# Substitutions in a nanobody against nuclear transport factor 2

The nanobody covers a surface of nuclear transport factor 2 built mostly from strands, with nonpolar side chains interspersed with polar ones and charged residues in nearby loops. The structures and binding effects described here, however plausible, are computed predictions, not measurements.

Target sequence: MGSATRPAPESAWIDASCLTWEGQQFQGKAAIVEKLSSLPFQKIQHSITAQDHQPTPDSCIISMVVGQLKADEDPIMGFHQMFLLKNINDAWVCTNDMFRLALHNFG

Starting nanobody: QLQLVESGGGLVQAGGSMRLSCAASGSVDDFGGGWHRQAPGKQRELVAAIFGDFPMYDDSVKGRFTISRDNTKNTVYLQMNSLKVEDTAVYYCARLELLLFGLELYWGQGTQVTVSS

Structure prediction before any mutation:
């Protein structure tokens, strides 16, 4: 298993977290964990082409990721993803995650 | 698997300065990193973090501590100036790997910083 196929621990999310996956919204830790564990592939790999990070006025970090992924034997596809990261005590959690496959070739 | 090598720390007089370093071995990506500290009898708390070029600090260290990074060495630094006895703690480097399905946090083993009056 490469780093791209490692499941994130459940502690990465909180009840207030929201995931939008290809336009579908999932609210709360339980719904997010269920959605991500139900994705229909045996193996997924990814590479990050670029990442950008900014602090928010409320001491969170907004992160944008652009990259490529390969699920099972499907063709390589681009993706982009945005995270909002918050420090709660000694943990960093994802409160917002928006993921989309890229519709066009970037190369 | 991200492995962290911490350096720096030790004993310093109040008003003094000290620099902590946290180098990550293995894959070299600039995910994010910082330091947390745990004073005796207290919970571990965030001291400073840096994502990209943007630092953030706990209010108790603003203006005295500076976090920075060197991407060529995959190393994050904490420069601590104007140290106070209250800064005495074990300082833990934390580095963050952003995964497609969330994030994973890696911890160093901790470095004692003791500030004497």
């Amino acid at each position: 298993m490469g780093s791209a196929t490692r499941p994130a621990p459940e502690s990465a999310w909180i009840d207030a977290s929201c995931l939008t996956w290809e336009g579908q919204q999932f609210q709360g830790k339980a719904a997010i964990v269920e959605k991500l564990s139900s994705l229909p592939f045996q193996k997924i790999q990814h590479s990050i082409t670029a990442q950008d990070h900014q602090p928010t006025p409320d001491s969170c970090i907004i992160s944008m990721v652009v990259g490529q992924l390969k699920a099972d034997e499907d063709p390589i596809m681009g993706f982009h993803q945005m995270f909002l990261l918050k420090n709660i005590n000694d943990a960093w959690v994802c409160t917002n995650d928006m993921f989309r496959l890229a519709l066009h070739n970037f190369g | 698997q991200l492995q962290l090598v911490e350096s720096g720390g030790g004993l310093v007089q109040a008003g003094g300065s000290m620099r902590l370093s946290c180098a990550a071995s293995g894959s070299v990506d600039d995910f994010g990193g910082g330091w947390h500290r745990q004073a005796p009898g207290k919970q571990r708390e965030l001291v400073a973090a840096i994502f990209g070029d943007f630092p953030m600090y706990d209010d108790s260290v603003k203006g005295r501590f500076t976090i920075s990074r060197d991407n060529t060495k995959n190393t994050v630094y904490l420069q601590m100036n104007s140290l106070k006895v209250e800064d005495t703690a074990v300082y833990y480097c934390a580095r963050l790997e952003l995964l497609l399905f969330g994030l994973e946090l890696y911890w160093g083993q901790g470095t004692q910083v003791t500030v004497s009056s």

Numbering is sequential along each chain. In the binder's CDR3, L100 and F101 meet a largely hydrophobic patch including target W21, I44 and F79. From CDR2, F51 and M56 rest on target I61 and W92. Binder R44 and E104 form salt bridges with target D90 and R6, respectively.

Each mutant is made from, and compared with, the best design so far. That is the starting nanobody until an improvement is carried forward.

## L103V

Q: CDR3's L103 lies against target L85 and W92. Does L103V confer improved recognition of the target?

A: No; predicted recognition is essentially unaffected. The shorter valine keeps target L85 but loses W92. New contacts elsewhere, with target F83 and I48, may compensate.

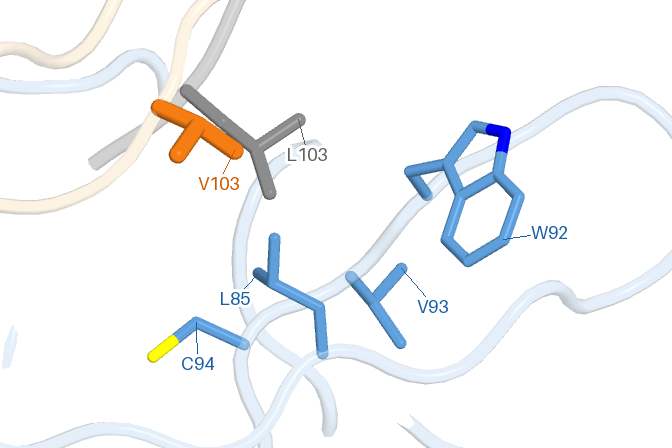
L103V beside target L85 and W92, with the old side chain gray, the new orange and target residues blue. Throughout, dashed lines are the polar contacts of just the one model drawn; the text goes by what most predictions agree on, which may be fewer bonds.

## D30S, E97R and L98V

Q: CDR1's D30 grazes target Q51; in CDR3, E97 grazes target S3, and L98 target I48, S63 and L85. Might the D30S/E97R/L98V mutant be expected to bind more poorly?

A: No; predicted binding is similar. Serine still grazes target Q51, arginine finds no lasting partner, and valine meets target F83. The replaced side chains probably contribute little.

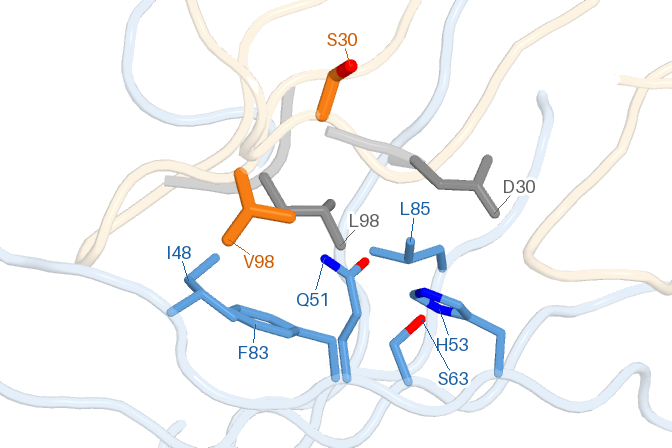
L98V and D30S near target I48, Q51 and F83.

## F31H, G52Q and L99Y

Q: CDR1's F31 brushes target Q51 and H53, CDR2's G52 target H53, and CDR3's L99 target F83. Do F31H, G52Q and L99Y make this binder stickier?

A: No, it is modelled as about equally sticky. Histidine and glutamine both hydrogen-bond to target Q51 and lean on H53, while tyrosine makes only glancing contacts. The new bonds may merely replace bonds to water.

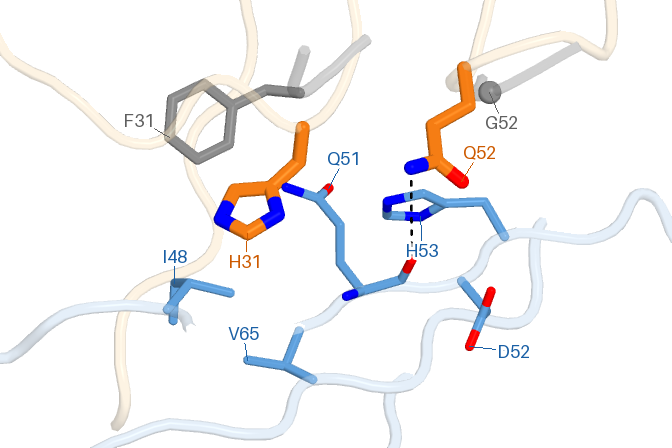
F31H and G52Q near target Q51 and H53.

## F51Y, E97D and L103K

Q: Binder F51 contacts target H53, I61 and W92, E97 grazes target S3, and L103 meets target L85 and W92. With F51Y, E97D and L103K, is binding tightened or loosened?

A: Seemingly neither, in the prediction. The binder shifts, setting tyrosine against target I61, L85 and W92. Lysine reaches target W13, F83 and C94, forming a salt bridge with target D97 and a backbone hydrogen bond with A12. Pairing its charge may offset the cost of burial.

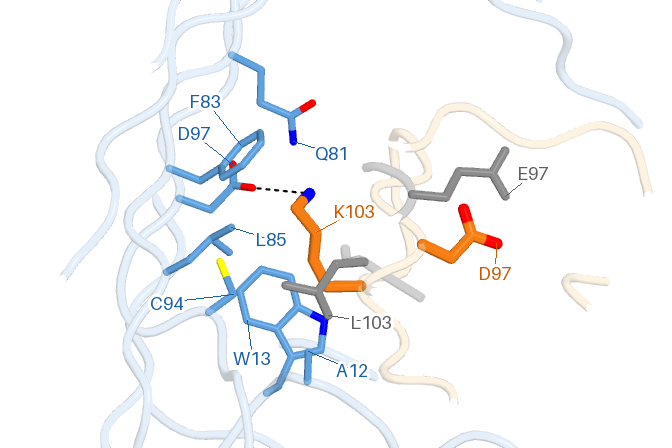
L103K and E97D with target W13, F83 and D97.

## L105F

Q: CDR3's L105 skims target D90 and W92. Does L105F strengthen binding?

A: No, computed binding stays about the same. Phenylalanine settles on target W92, but binder L96 loses that residue and binder L100 loses target H46, suggesting an even trade.

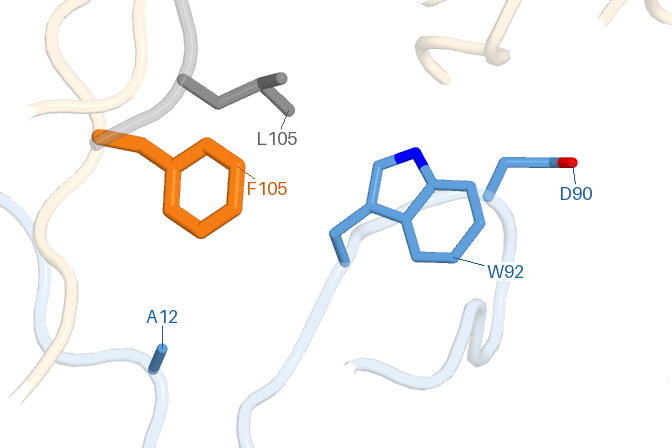
L105F near target D90 and W92.

## E97R

Q: Binder E97 only just reaches target S3. Does the E97R mutant represent an improvement in binding?

A: No; predicted binding is neither better nor worse. Arginine likewise grazes target S3, while binder L98 and L105 gain target I48 and W92, respectively. Charge seems unimportant at this peripheral position.

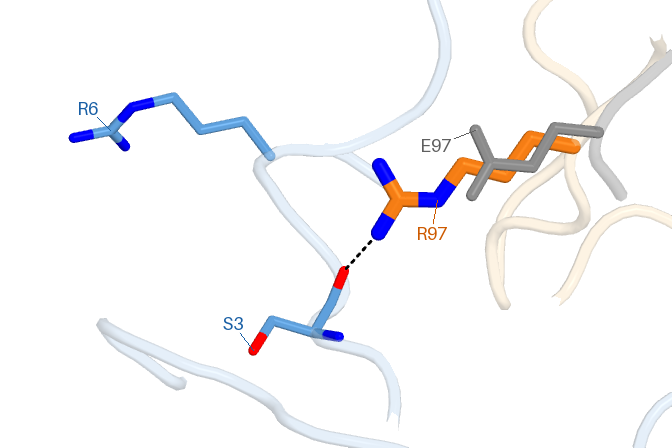
E97R near target S3 and R6.

## F54D, L96D and L98D

Q: CDR2's F54 covers target H53, Q54 and P55; CDR3's L96 meets target W92, and L98 brushes target I48, S63 and L85. Do F54D, L96D and L98D confer improved recognition?

A: No, predicted recognition worsens greatly, and the binder cannot be placed reliably. Burying carboxylates against nonpolar surface is probably costly, though no single substitution can be blamed.

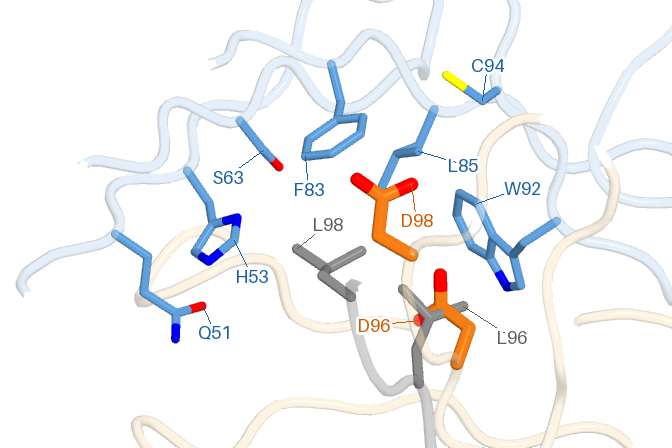
L98D and L96D, overlaid on the earlier design's pose, near target F83, L85 and W92.

## E97D

Q: Binder E97 lightly touches target S3. Might the E97D mutant be expected to bind more poorly?

A: No; similar binding is expected. Aspartate has no persistent partner; binder L98 gains target I48, and binder L100 loses target H46. Length apparently matters as little as charge here.

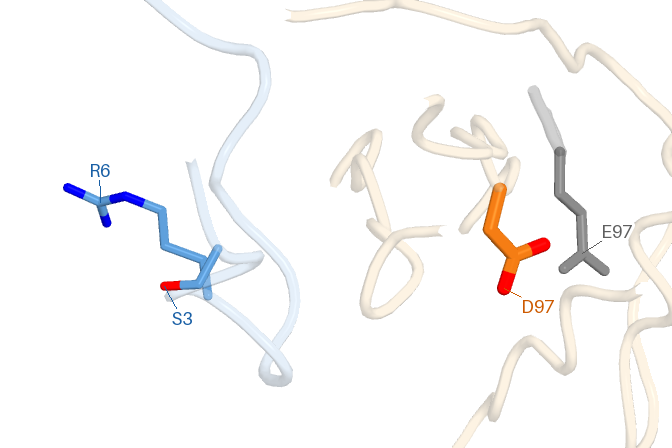
E97D near target S3 and R6.

## F51E, L96F and L100V

Q: Binder F51 contacts target H53, I61 and W92, sharing the last with binder L96. Binder L100 nestles among target I44, H46, F79 and F99, its backbone hydrogen-bonded to Q81. Do F51E, L96F and L100V make this binder stickier?

A: No, it is predicted to be far less sticky. With no trustworthy arrangement, contacts cannot explain why. Charge at binder position 51 is one suspect, but resizing either leucine could also spoil the fit.

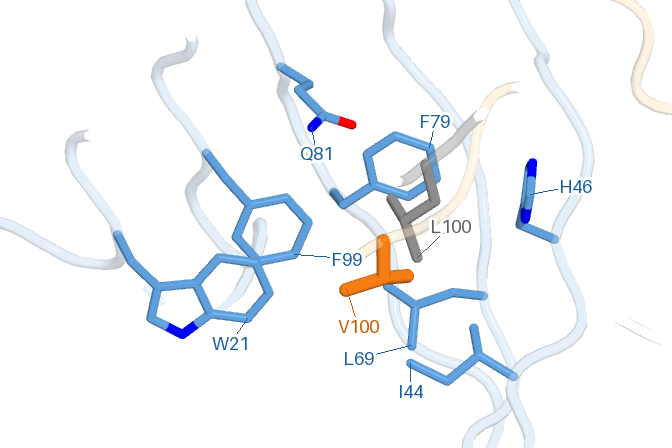
L100V with target I44, H46, F79 and F99.

## D30S, F51S and L103R

Q: Binder D30 grazes target Q51, while binder F51 and L103 together cover target H53, I61, L85 and W92. With D30S, F51S and L103R, is binding tightened or loosened?

A: Greatly loosened, by the look of the prediction, which yields no dependable complex. Losing both hydrophobic side chains around target W92 is a plausible cause.

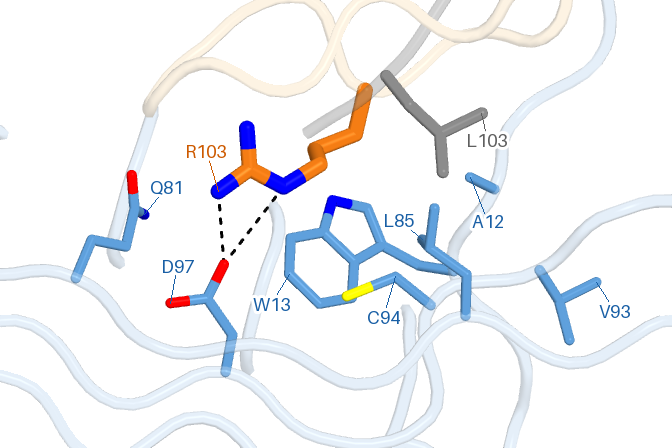
L103R with target W13, L85 and D97.

## F51T

Q: The ring of binder F51 sits against target H53, I61 and W92. Does F51T strengthen binding?

A: No, predicted binding gets weaker. Threonine keeps target H53 and I61 but loses W92. The binder shifts, its L100 leaving target F79 and Q81 and its H36 leaving target D90. A large ring here seems to steady the wider interface.

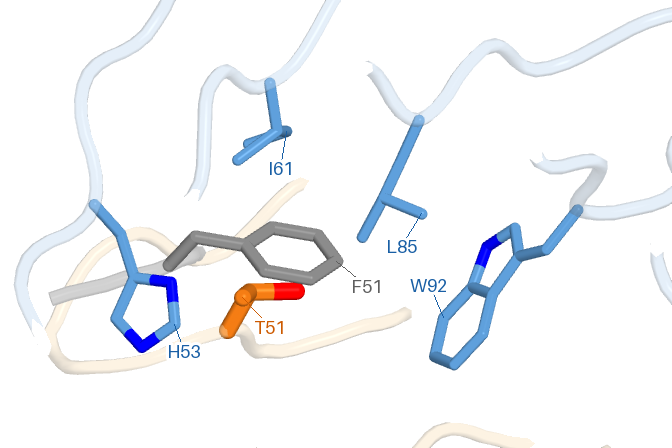
F51T among target H53, I61, L85 and W92.

## D53T

Q: CDR2's D53 has no lasting contact with the target. Does the D53T mutant represent an improvement?

A: No; modelled binding is neither better nor worse. Although binder L98 gains target I48, threonine also stays clear of the target, which probably explains the indifference.

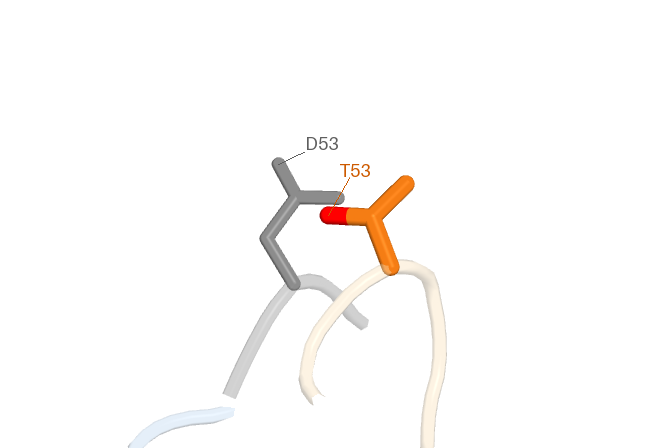
D53T, with no target residue close enough to draw.

## L98V, G102D and L103D

Q: In CDR3, L98 skims target I48, S63 and L85, G102 skims target A8 and W13, and L103 presses on target L85 and W92. Do L98V, G102D and L103D confer improved recognition?

A: No, computed recognition worsens. Valine meets target F83, but binder D102 has no stable partner and D103 scarcely reaches target L85. Unpaired charge replacing hydrophobic contact at 103 may be responsible, though that substitution is not tested alone.

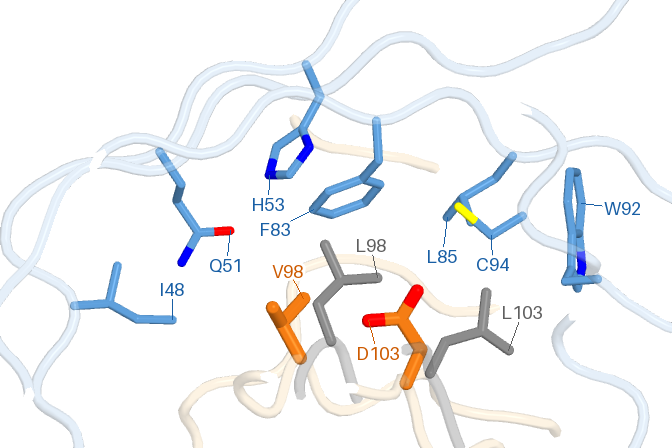
L103D and L98V near target F83, L85 and W92.

## L100P, G102D and L105V

Q: Binder L100 engages target I44, H46, F79, Q81 and F99; G102 brushes target A8 and W13, and L105 target D90 and W92. Might the L100P/G102D/L105V mutant bind more poorly?

A: No; similar binding is expected. In a shifted complex, proline keeps only target I44 and H46, aspartate stays unengaged, and valine grazes target E10 and W92. Binder F101 picks up target F99, perhaps compensating.

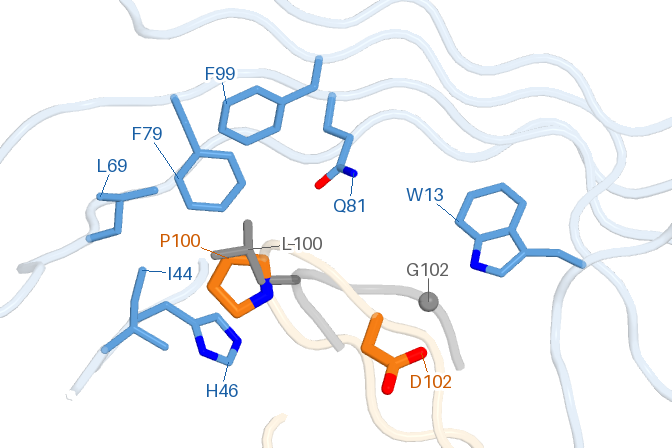
L100P and G102D near target W13, I44 and H46.

## L100M

Q: Binder L100 lies among target I44, H46, F79 and F99 and hydrogen-bonds to Q81. Does L100M make this binder stickier?

A: No, about equally sticky in the model. Methionine retains only target I44, but as the binder moves, its L98 takes up target H46 and its F101 trades target L36 for L69. The loop seems able to redistribute its contacts.

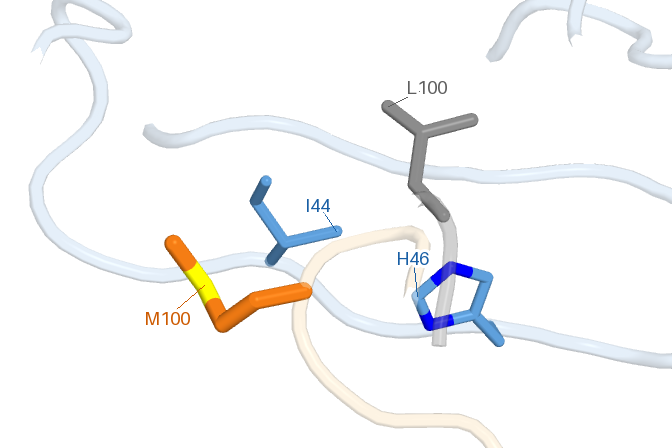
L100M near target I44 and H46, with the old binder overlaid on the new pose.

## L103I

Q: Binder L103 rests on target L85 and W92. With L103I, is binding tightened or loosened?

A: Tightened, according to the prediction, and this mutant becomes the best design so far. Isoleucine keeps both contacts and adds target V93. Branching nearer the backbone may suit this strand, provided the side chain has the reach that valine lacks.

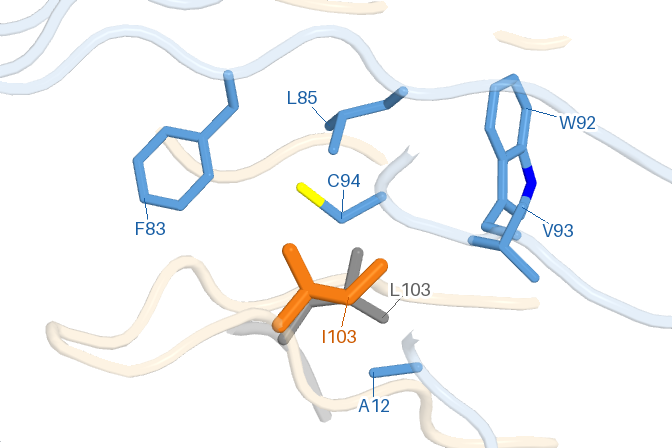
L103I beside target L85, W92 and V93.

## G32S, F54L and L105Q

Q: With binder I103 in place, CDR1's G32 has no consistent partner, F54 touches target P55, and L105 touches target A91. Do G32S, F54L and L105Q strengthen binding?

A: Yes, predicted binding strengthens, and all three are kept. Serine grazes target H53, leucine spans target H53, Q54 and P55, and glutamine lies on target W92 while hydrogen-bonding to its backbone. Binder I103 gains target F83 and C94, and binder L46's backbone bonds to target D90, although binder M56 loses target S59. Closer fit and added hydrogen bonds may both help, but no substitution can be credited alone.

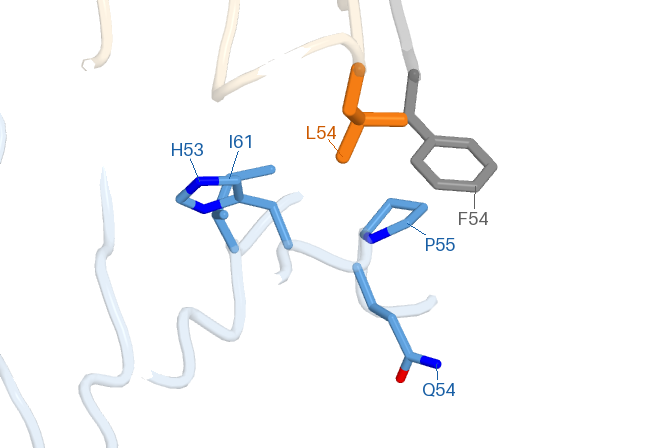
F54L against target H53, Q54 and P55.

## The resulting design

The best design overall carries G32S, F54L, L103I and L105Q. It is predicted to bind far better than the start, with a confidently modelled interface.

Final sequence: QLQLVESGGGLVQAGGSMRLSCAASGSVDDFSGGWHRQAPGKQRELVAAIFGDLPMYDDSVKGRFTISRDNTKNTVYLQMNSLKVEDTAVYYCARLELLLFGIEQYWGQGTQVTVSS

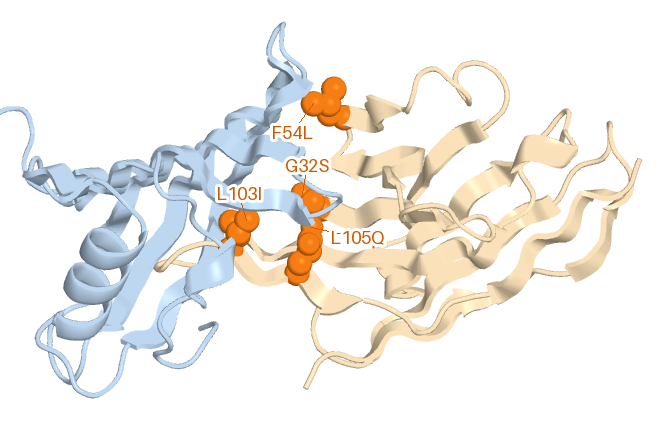
The whole final complex, with the target pale blue, the binder pale orange and the substituted side chains as orange spheres.

## What this target wants from a binder

The predictions favor hydrophobic coverage around target I61, L85 and W92: an aromatic ring at binder position 51 and isoleucine at 103, supported by binder M56 and L96. Leucine at 54, hydrogen-bonding glutamine at 105 and serine at 32 are favored as a set.

Binder L100 and F101 cover the patch around target I44, where position 100 tolerates some other nonpolar shapes. Binder F101 and the framework residues meeting target D90 are never varied, so their importance is inferred from contacts alone. Binder positions 53 and 97 appear permissive.

The predictions argue against small polar residues at binder position 51, and against combinations that put unpaired charges in place of hydrophobic contacts at 51, 54, 96 or 103. Charge is tolerated at 103 in a mutant where lysine finds target D97, which suggests giving any buried charge a partner.